# Side-chain swaps in an antibody Fv directed at a clostridial ThiS family protein

The starting design is an antibody Fv that sits against the strands and adjoining loops of its target, a ThiS family protein from Clostridia.

Target sequence: MNITVQLYPPLKFPDGAEYHQLEVKEGLSIGDLLKRLEAEGAFGDYSYQAVFAMVENDVAINDYILKAGQTVKILLRPAGG

Starting design: VH: QVQLVQSGAEVKKPGSSVKVSCKASGGSIRNYIISWVRQAPGQGLEWMGWILAVIDMANYAQKFQGRVIITADESSNTAYMELNSLKSEDTAVYYCAKRLFRIRNALSDDDDRDVDIWGQGTMVTVSS VL: DIVLTQTPLSLPVSLGDQASISCRSSQSLLDSDGDTDLHWYLQKPGQSPKLLIYKVSNRASGVPDRFSGSGSGTDFTLKISRVEAEDLGVYFCSQFTLYTDSTFGAGTKLELK

Co-folded model of the target and the binder:
């Protein structure tokens, strides 16, 4: 299935893009996606633990199972917490 | 039904701190976005910050950064707002609010949206 | 920070009048998904604020259909087709996302002439 990943500044893909369309297997969780993106260098020096994910403007926590066609927005956690 | 019940009114001296509680019932505070909003007498609404306990994440309005601490205690199902270095300008009613918002997890579907719910407010008076 | 400017600040009406309240944002509230997190609240005297309209035009549960919201980008409007006594109070527009500071307009007092 295909999903779109959108990174919010200061996060960026290694090629400098703000978004990529990814082909992923069905049943992929947000947690699995974040670890994969970290391993692919998408967060630069940030760990996947410093970010959070949103789907359709709701927070998606690590056990959320992605659906085809979704856009995953990934942001740094706010400084307050 | 979700309800938010806040702690009682407080009278404080300048330079002190206040900690207002917001106890949830009818649901788990862990899964709510809890915002804190204040209203000075005869004035509008001013956002202070929010907490999302399930991922241990909080954000504060820049005006209150360094003076406000927002926390949640999941065992008591209660959120807290602590405001330090109080001034007379901090005299206000302080509200907690569960925002119209949901958390997407393994059990989520699109029917999981909640209603925006506000606590009754807590009057904090800062006077010498 | 996003500034919400409400006009008018005071709106005197007779019962049965149509009322219209404006909220202008200092920057576009349209997100990359085409969504807009602009909301309207009513605060009656001595009460907590209550949600009327969420995401520009959606009525909250139990809100009468005489209330309608519209707008896009930076300009938003709340309309009341026929004002009733229970509609009197202060109306606030608000914007909220997890990646911006939440803000409120200054409020519009709907009151009898």
């Amino acid at each position: 299935m295909n999903i779109t990943v959108q990174l919010y500044p200061p996060l960026k893909f290694p090629d400098g893009a703000e978004y990529h369309q990814l082909e992923v297997k069905e049943g992929l969780s947000i947690g699995d996606l974040l670890k994969r993106l970290e391993a692919e260098g998408a967060f630069g020096d940030y760990s996947y633990q410093a970010v959070f994910a949103m789907v359709e403007n709701d927070v998606a926590i690590n056990d959320y199972i992605l659906k085809a066609g979704q856009t995953v927005k990934i942001l740094l956690r706010p400084a307050g917490g | 039904q979700v309800q938010l019940v806040q702690s009682g009114a407080e009278v404080k001296k300048p330079g002190s701190s206040v900690k207002v509680s917001c106890k949830a019932s009818g649901g788990s505070i862990r899964n709510y976005i809890i915002s804190w909003v204040r209203q000075a007498p005869g004035q509008g609404l001013e956002w202070m910050g929010w907490i999302l306990a399930v991922i241990d994440m909080a954000n504060y309005a820049q005006k209150f950064q360094g003076r406000v601490i927002i926390t949640a205690d999941e065992s008591s199902n209660t959120a807290y707002m602590e405001l330090n270095s109080l001034k007379s300008e901090d005299t206000a009613v302080y509200y907690c609010a569960k925002r119209l918002f949901r958390i997407r997890n393994a059990l989520s579907d699109d029917d999981d949206r909640d209603v925006d719910i506000w606590g009754q407010g807590t009057m904090v008076t800062v006077s010498s | 920070d996003i500034v919400l400017t409400q006009t008018p600040l005071s709106l005197p009406v007779s019962l049965g009048d149509q009322a219209s309240i404006s909220c202008r944002s200092s920057q576009s509230l349209l997100d990359s998904d085409g969504d807009t997190d602009l909301h309207w609240y009513l605060q009656k005297p001595g009460q907590s604020p209550k949600l009327l309209i969420y995401k520009v035009s959606n009525r909250a549960s139990g809100v009468p259909d005489r209330f309608s919201g519209s707008g896009s980008g930076t300009d938003f409007t709340l309309k009341i087709s026929r004002v009733e006594a229970e509609d009197l109070g202060v109306y606030f527009c608000s914007q909220f996302t997890l990646y911006t500071d939440s803000t409120f307009g200054a409020g519009t007092k709907l009151e009898l002439k």

Every structure and outcome described here is computed, and none rests on a binding measurement. Binder residues are labelled heavy or light and numbered sequentially along each chain.

CDR-H3 lies along the target from Glu56 to Tyr64. Heavy Arg102 forms a salt bridge with target Asp58, while heavy Arg104 pairs with target Glu56 and Asp58 and makes backbone hydrogen bonds to Val59 and Ile61. CDR-H2 covers a largely hydrophobic surface that includes target Phe52, Val59, Ile61 and Pro78. In the light chain, CDR-L1 makes polar contacts with target Gln6, Asn57 and Lys73, and CDR-L3 rests on Met54 and Leu75.

## 1. Serine at heavy 107

With serine in place of heavy Leu107, the design ranks about the same as the start. Neither side chain holds a steady contact with the target, which probably explains why this CDR-H3 position accepts a small polar residue. The starting design remains the template, the best design so far and the basis for the next swap.

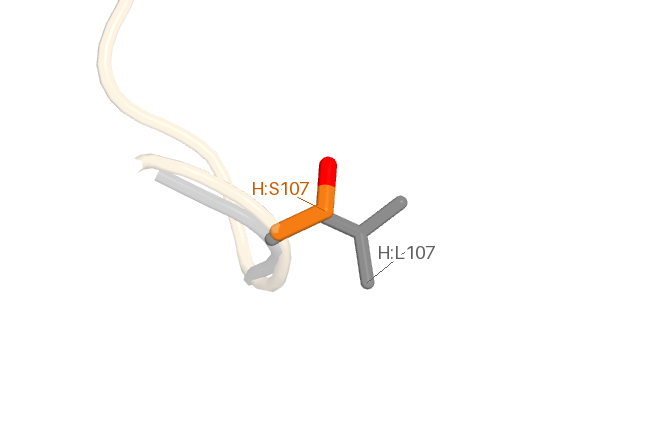
Serine (orange) in place of heavy Leu107 (gray), with no target residue, blue in these close-ups, near enough to be drawn. These views use one predicted model apiece and draw its polar contacts as dashes; a bond that most other predictions lack is treated as absent in the text.

## 2. Isoleucine at heavy 101

Isoleucine in place of heavy Phe101 has a positive predicted effect. In CDR-H3, the phenylalanine only grazes target Asn57 and Asp58, whereas isoleucine packs against Asp58. The smaller, branched side chain appears to fit better, even though heavy Arg104 loses its contacts with target Val55. This design becomes the template.

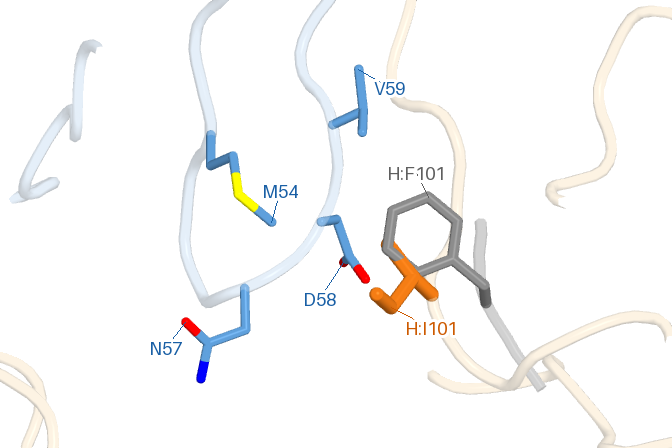
Isoleucine in place of heavy Phe101, with target Met54, Asn57, Asp58 and Val59.

## 3. Swaps at heavy 55, 105 and 110

Leucine in place of heavy Ile55, tyrosine in place of heavy Asn105 and glutamate in place of heavy Asp110 together leave the ranking essentially unchanged. Each new residue does the work of the old one. Heavy Leu55 and Tyr105 lie against target Ile61, and heavy Glu110 keeps the aspartate's salt bridge to target Lys67. The template is retained.

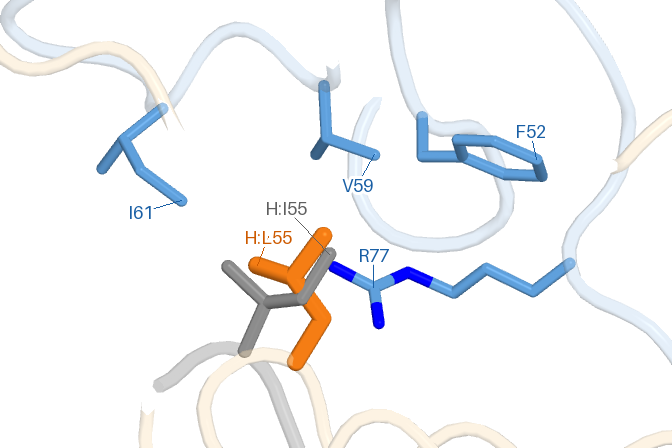
Leucine in place of heavy Ile55, with target Phe52, Val59, Ile61 and Arg77.

## 4. Asparagine at light 37

The predicted effect of asparagine in place of light Asp37 is neutral. Acid and amide alike only brush target Asn57, so the charge at this CDR-L1 position seems to matter little in this template. Heavy Arg104 gains a hydrogen bond to target Tyr64, but the swap is not kept.

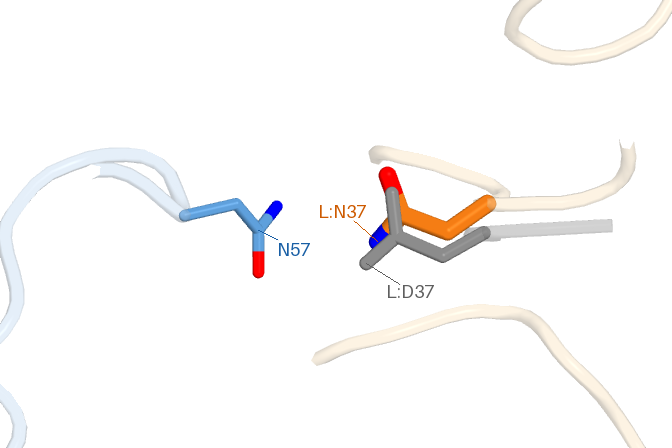
Asparagine in place of light Asp37, beside target Asn57.

## 5. Tryptophan at heavy 101

A design with tryptophan in place of heavy Ile101 is expected to be a weaker binder than the template. Packing against target Asp58 dwindles to a glancing contact, and heavy Ile103 loses its hold on target Val59. Phenylalanine also engages Asp58 poorly, which suggests that a bulky ring cannot settle here. Isoleucine stays.

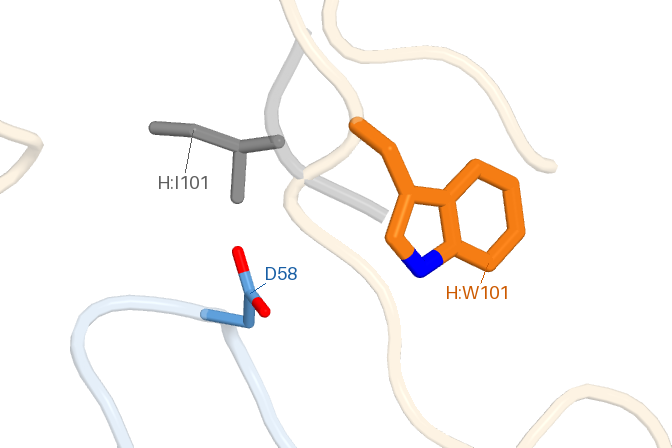
Tryptophan in place of heavy Ile101 near target Asp58, with the old binder laid onto the new pose.

## 6. Serine at heavy 105

Serine in place of heavy Asn105 ranks level with the template, which is kept. Serine lies against target Ile61 just as asparagine and tyrosine do, so this CDR-H3 contact appears to depend little on side-chain size.

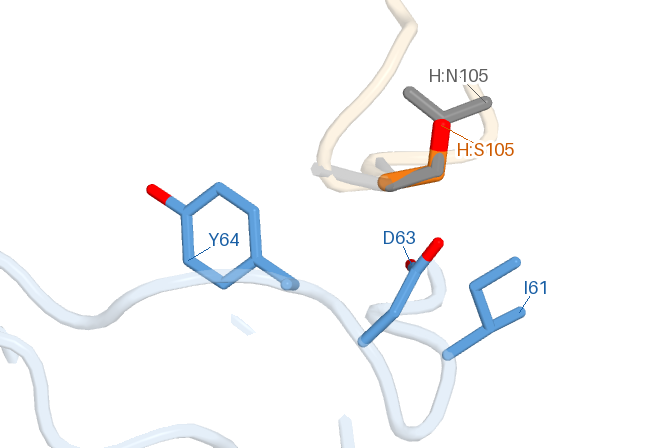
Serine in place of heavy Asn105, with target Ile61, Asp63 and Tyr64.

## 7. Aspartate at heavy 55

For aspartate in place of heavy Ile55, the predicted effect is negative. In CDR-H2, the isoleucine packs against target Ile61 and hydrogen-bonds through its backbone to target Arg77. Aspartate trades both contacts for a salbridge-forming approach to Arg77. The new ion pair apparently fails to repay the lost packing and the cost of bringing a charge beside a hydrophobic surface, and the swap is dropped.

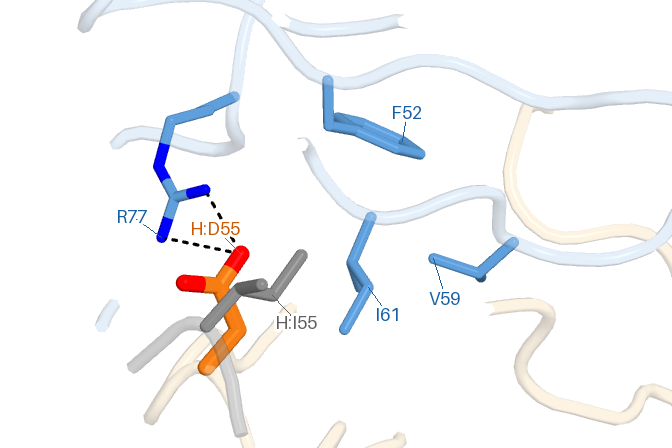
Aspartate in place of heavy Ile55, with target Phe52, Val59, Ile61 and Arg77.

## 8. Leucine at heavy 55

Leucine in place of heavy Ile55, on its own, makes no appreciable difference to the ranking. It preserves both the packing against target Ile61 and the backbone bond to Arg77. Set beside the aspartate result, this suggests that aliphatic character matters more than where the side chain branches. The template is unchanged.

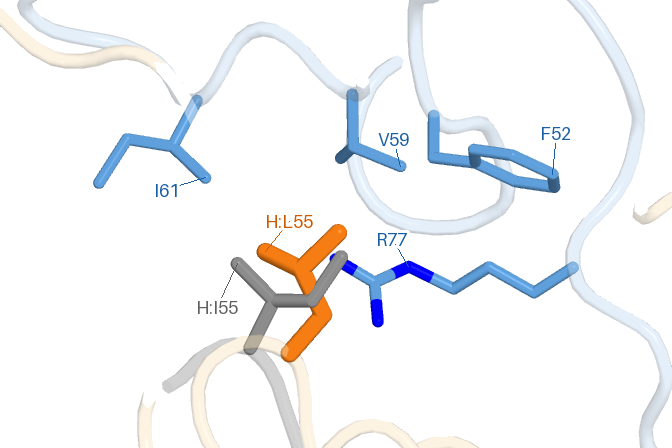
Leucine in place of heavy Ile55, near target Phe52, Val59, Ile61 and Arg77.

## 9. Valine at heavy 103

With valine in place of heavy Ile103, the design ranks better and becomes the template. The isoleucine rests on target Val59, while valine, shorter by one carbon, rests on Ile61. The smaller residue may seat CDR-H3 more comfortably, although an exchange of one hydrophobic contact for another does not itself explain the gain.

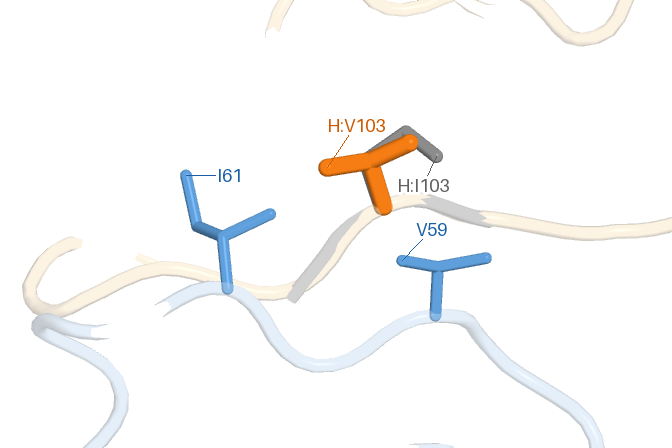
Valine in place of heavy Ile103, with target Val59 and Ile61.

## 10. Swaps at heavy 102, heavy 105 and light 99

Tyrosine in place of heavy Arg102, serine in place of heavy Asn105 and methionine in place of light Tyr99 give a design that ranks worse. Heavy Tyr102 keeps the backbone bond to target Val59 but loses the arginine's contacts with Asp58, including the salt bridge. In CDR-L3, light Met99 still reaches target Tyr8 and Leu75 but no longer Met54. Heavy Ser105 stays on target Ile61. The loss cannot be assigned to any one swap, and none is kept.

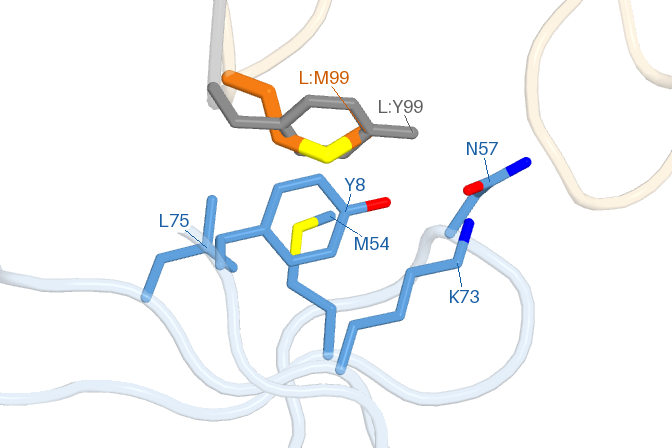
Methionine in place of light Tyr99, with target Tyr8, Met54, Asn57, Lys73 and Leu75.

## 11. Swaps at heavy 55, heavy 107 and light 35

Combining leucine in place of heavy Ile55, serine in place of heavy Leu107 and isoleucine in place of light Asp35 is expected to give a stronger binder. Contacts at the two heavy positions are unchanged, though neighbouring heavy Val54 leaves target Ile61. In CDR-L1, light Ile35 exchanges the aspartate's hydrogen bond to target Asn57 for packing against Glu56 and Asn57, and light Tyr99 gains a hydrogen bond to Asn57.

Removing a negative charge near target Glu56 could plausibly help, and each heavy swap is neutral alone on an earlier template. Light Ile35 is not tested separately, however, so the gain belongs to the combination. All three swaps enter the template.

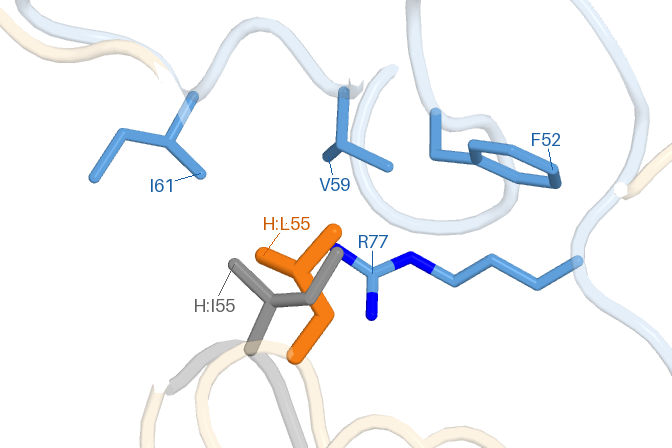
Leucine in place of heavy Ile55, alongside target Phe52, Val59, Ile61 and Arg77.

## 12. Swaps at heavy 102, light 32 and light 99

With tyrosine in place of heavy Arg102, aspartate in place of light Ser32 and methionine in place of light Tyr99, the predicted effect is strongly negative. Target Asp58 loses its salt bridge to heavy 102 and its packing with heavy Ile101. Light Met99, which has neither ring nor hydroxyl, gives up the contact with target Met54 and the hydrogen bonds to Asn57 and Lys73. Light Asp32 keeps the serine's bond to target Gln6. Losses on both chains may account for the size of the fall, and the template stands.

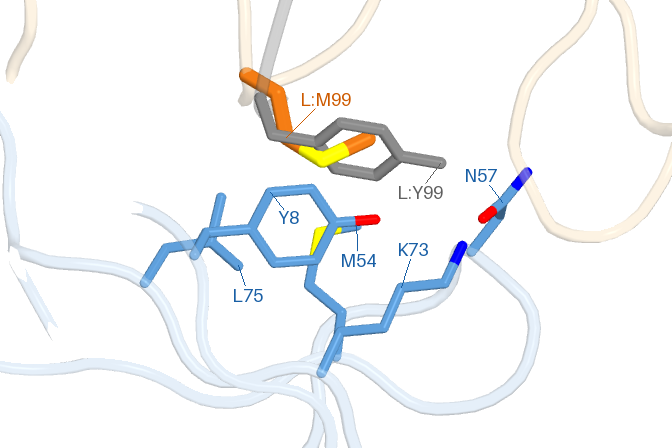
Methionine in place of light Tyr99, near target Tyr8, Met54, Asn57, Lys73 and Leu75.

## 13. Tyrosine at heavy 102

Tyrosine in place of heavy Arg102, as a single swap, ranks worse. It retains the backbone hydrogen bonds and the packing against target Asp58, but a neutral side chain cannot form the salt bridge. The ion pair between heavy Asp110 and target Lys67 also disappears. Positive charge therefore seems to be what arginine adds here, and arginine stays.

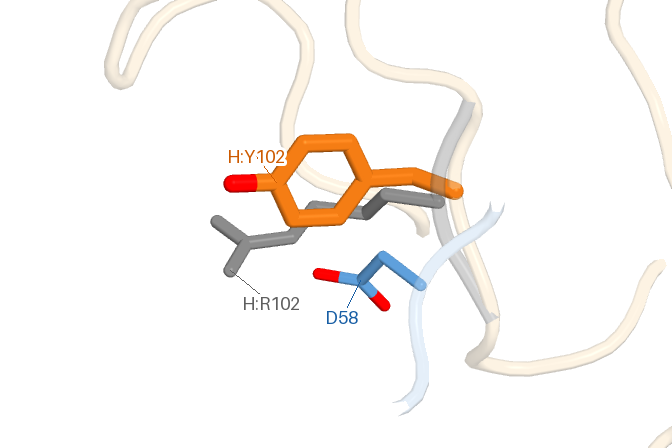
Tyrosine in place of heavy Arg102, beside target Asp58.

## 14. Swaps at heavy 58, 102 and 106

A design carrying isoleucine in place of heavy Ala58, tyrosine in place of heavy Arg102 and proline in place of heavy Ala106 is expected to be a far weaker binder. In CDR-H2, heavy Ile58 loses the backbone bond to target Gly81 and only skims the target's C-terminal tail. Heavy Tyr102 lacks the salt bridge to target Asp58, and heavy Pro106 lacks the backbone bond to target Asp63. The fall exceeds that for tyrosine alone, suggesting that one or both of the other swaps add to it. None is carried forward.

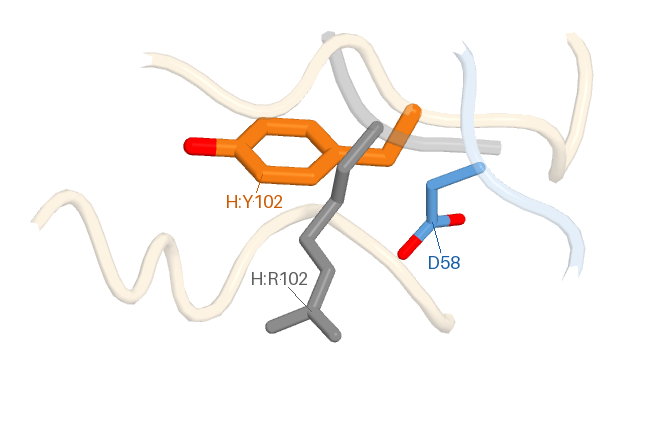
Tyrosine in place of heavy Arg102, with target Asp58.

## 15. Proline at heavy 106

Proline in place of heavy Ala106 has a negative predicted effect by itself. It packs against target Asp63 and Tyr64, but it has no amide hydrogen with which to keep the alanine's backbone bond to Asp63. Its rigid ring may also shift CDR-H3, since heavy Val103 leaves target Ile61 and heavy Asp110 parts from target Lys67. The template keeps alanine.

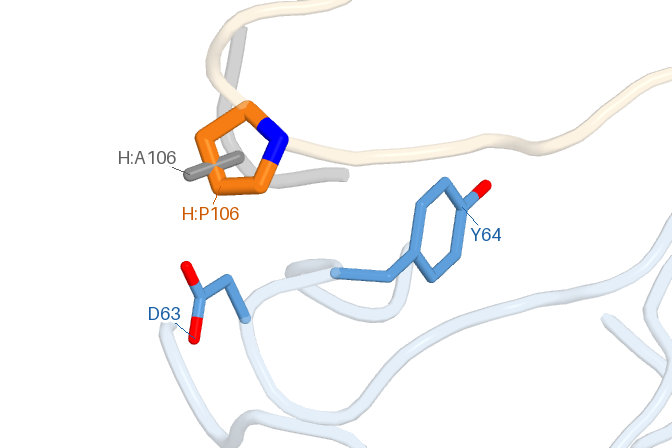
Proline in place of heavy Ala106, with target Asp63 and Tyr64.

## 16. Serine at heavy 105

On the current template, serine in place of heavy Asn105 again ranks about the same. Both residues lie against target Ile61, consistent with a tolerant position, and asparagine is retained.

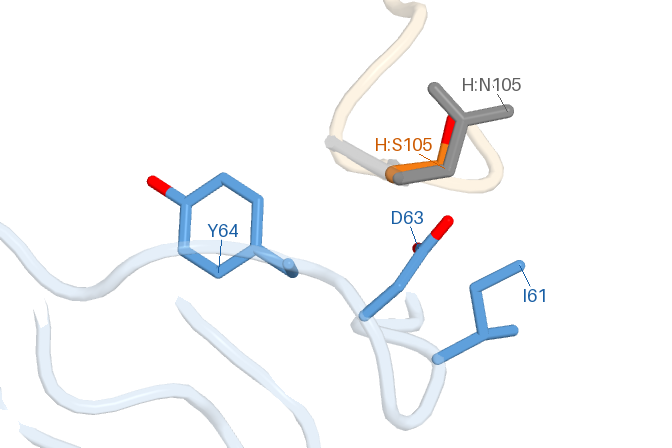
Serine in place of heavy Asn105, near target Ile61, Asp63 and Tyr64.

## The best design and what the predictions favor

Design 11 is the best overall. It ranks far better than the start, and its interface is predicted with confidence. It carries heavy Leu55, Ile101, Val103 and Ser107, together with light Ile35.

Final design: VH: QVQLVQSGAEVKKPGSSVKVSCKASGGSIRNYIISWVRQAPGQGLEWMGWILAVLDMANYAQKFQGRVIITADESSNTAYMELNSLKSEDTAVYYCAKRLIRVRNASSDDDDRDVDIWGQGTMVTVSS VL: DIVLTQTPLSLPVSLGDQASISCRSSQSLLDSDGITDLHWYLQKPGQSPKLLIYKVSNRASGVPDRFSGSGSGTDFTLKISRVEAEDLGVYFCSQFTLYTDSTFGAGTKLELK

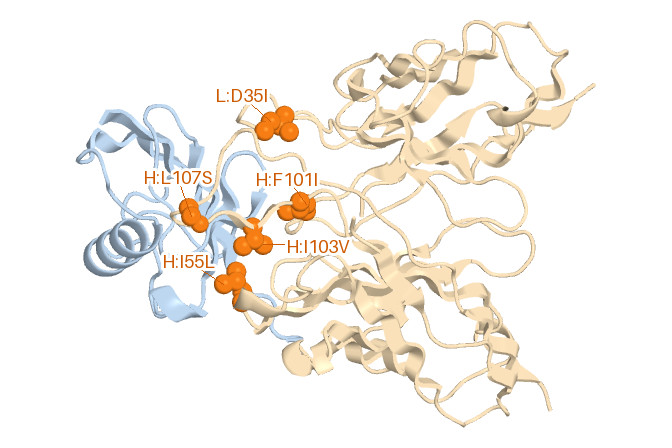
The final complex, with the target pale blue, the binder pale orange and the side chains that differ from the start as orange spheres.

The predictions favor a CDR-H3 that follows the target backbone at Val59 and Ile61 and meets the nearby acids with positive charge. Arginine is preferred to tyrosine at heavy 102, and heavy Arg104, though never varied, pairs with both target Glu56 and Asp58. Compact branched side chains do best alongside them, with isoleucine at heavy 101 and valine at heavy 103. In CDR-H2, either isoleucine or leucine suits heavy 55.

On the light chain, the favored arrangement sets Ile35 against target Glu56 and Asn57, while Tyr99 supplies both packing and hydrogen bonds, although the evidence for each comes only from combined swaps. Heavy 105 and 107 tolerate the alternatives tried. The predictions argue against a large aromatic at heavy 101, an aspartate at heavy 55, loss of the charge at heavy 102, and a proline at heavy 106, where the backbone bonds to target Asp63.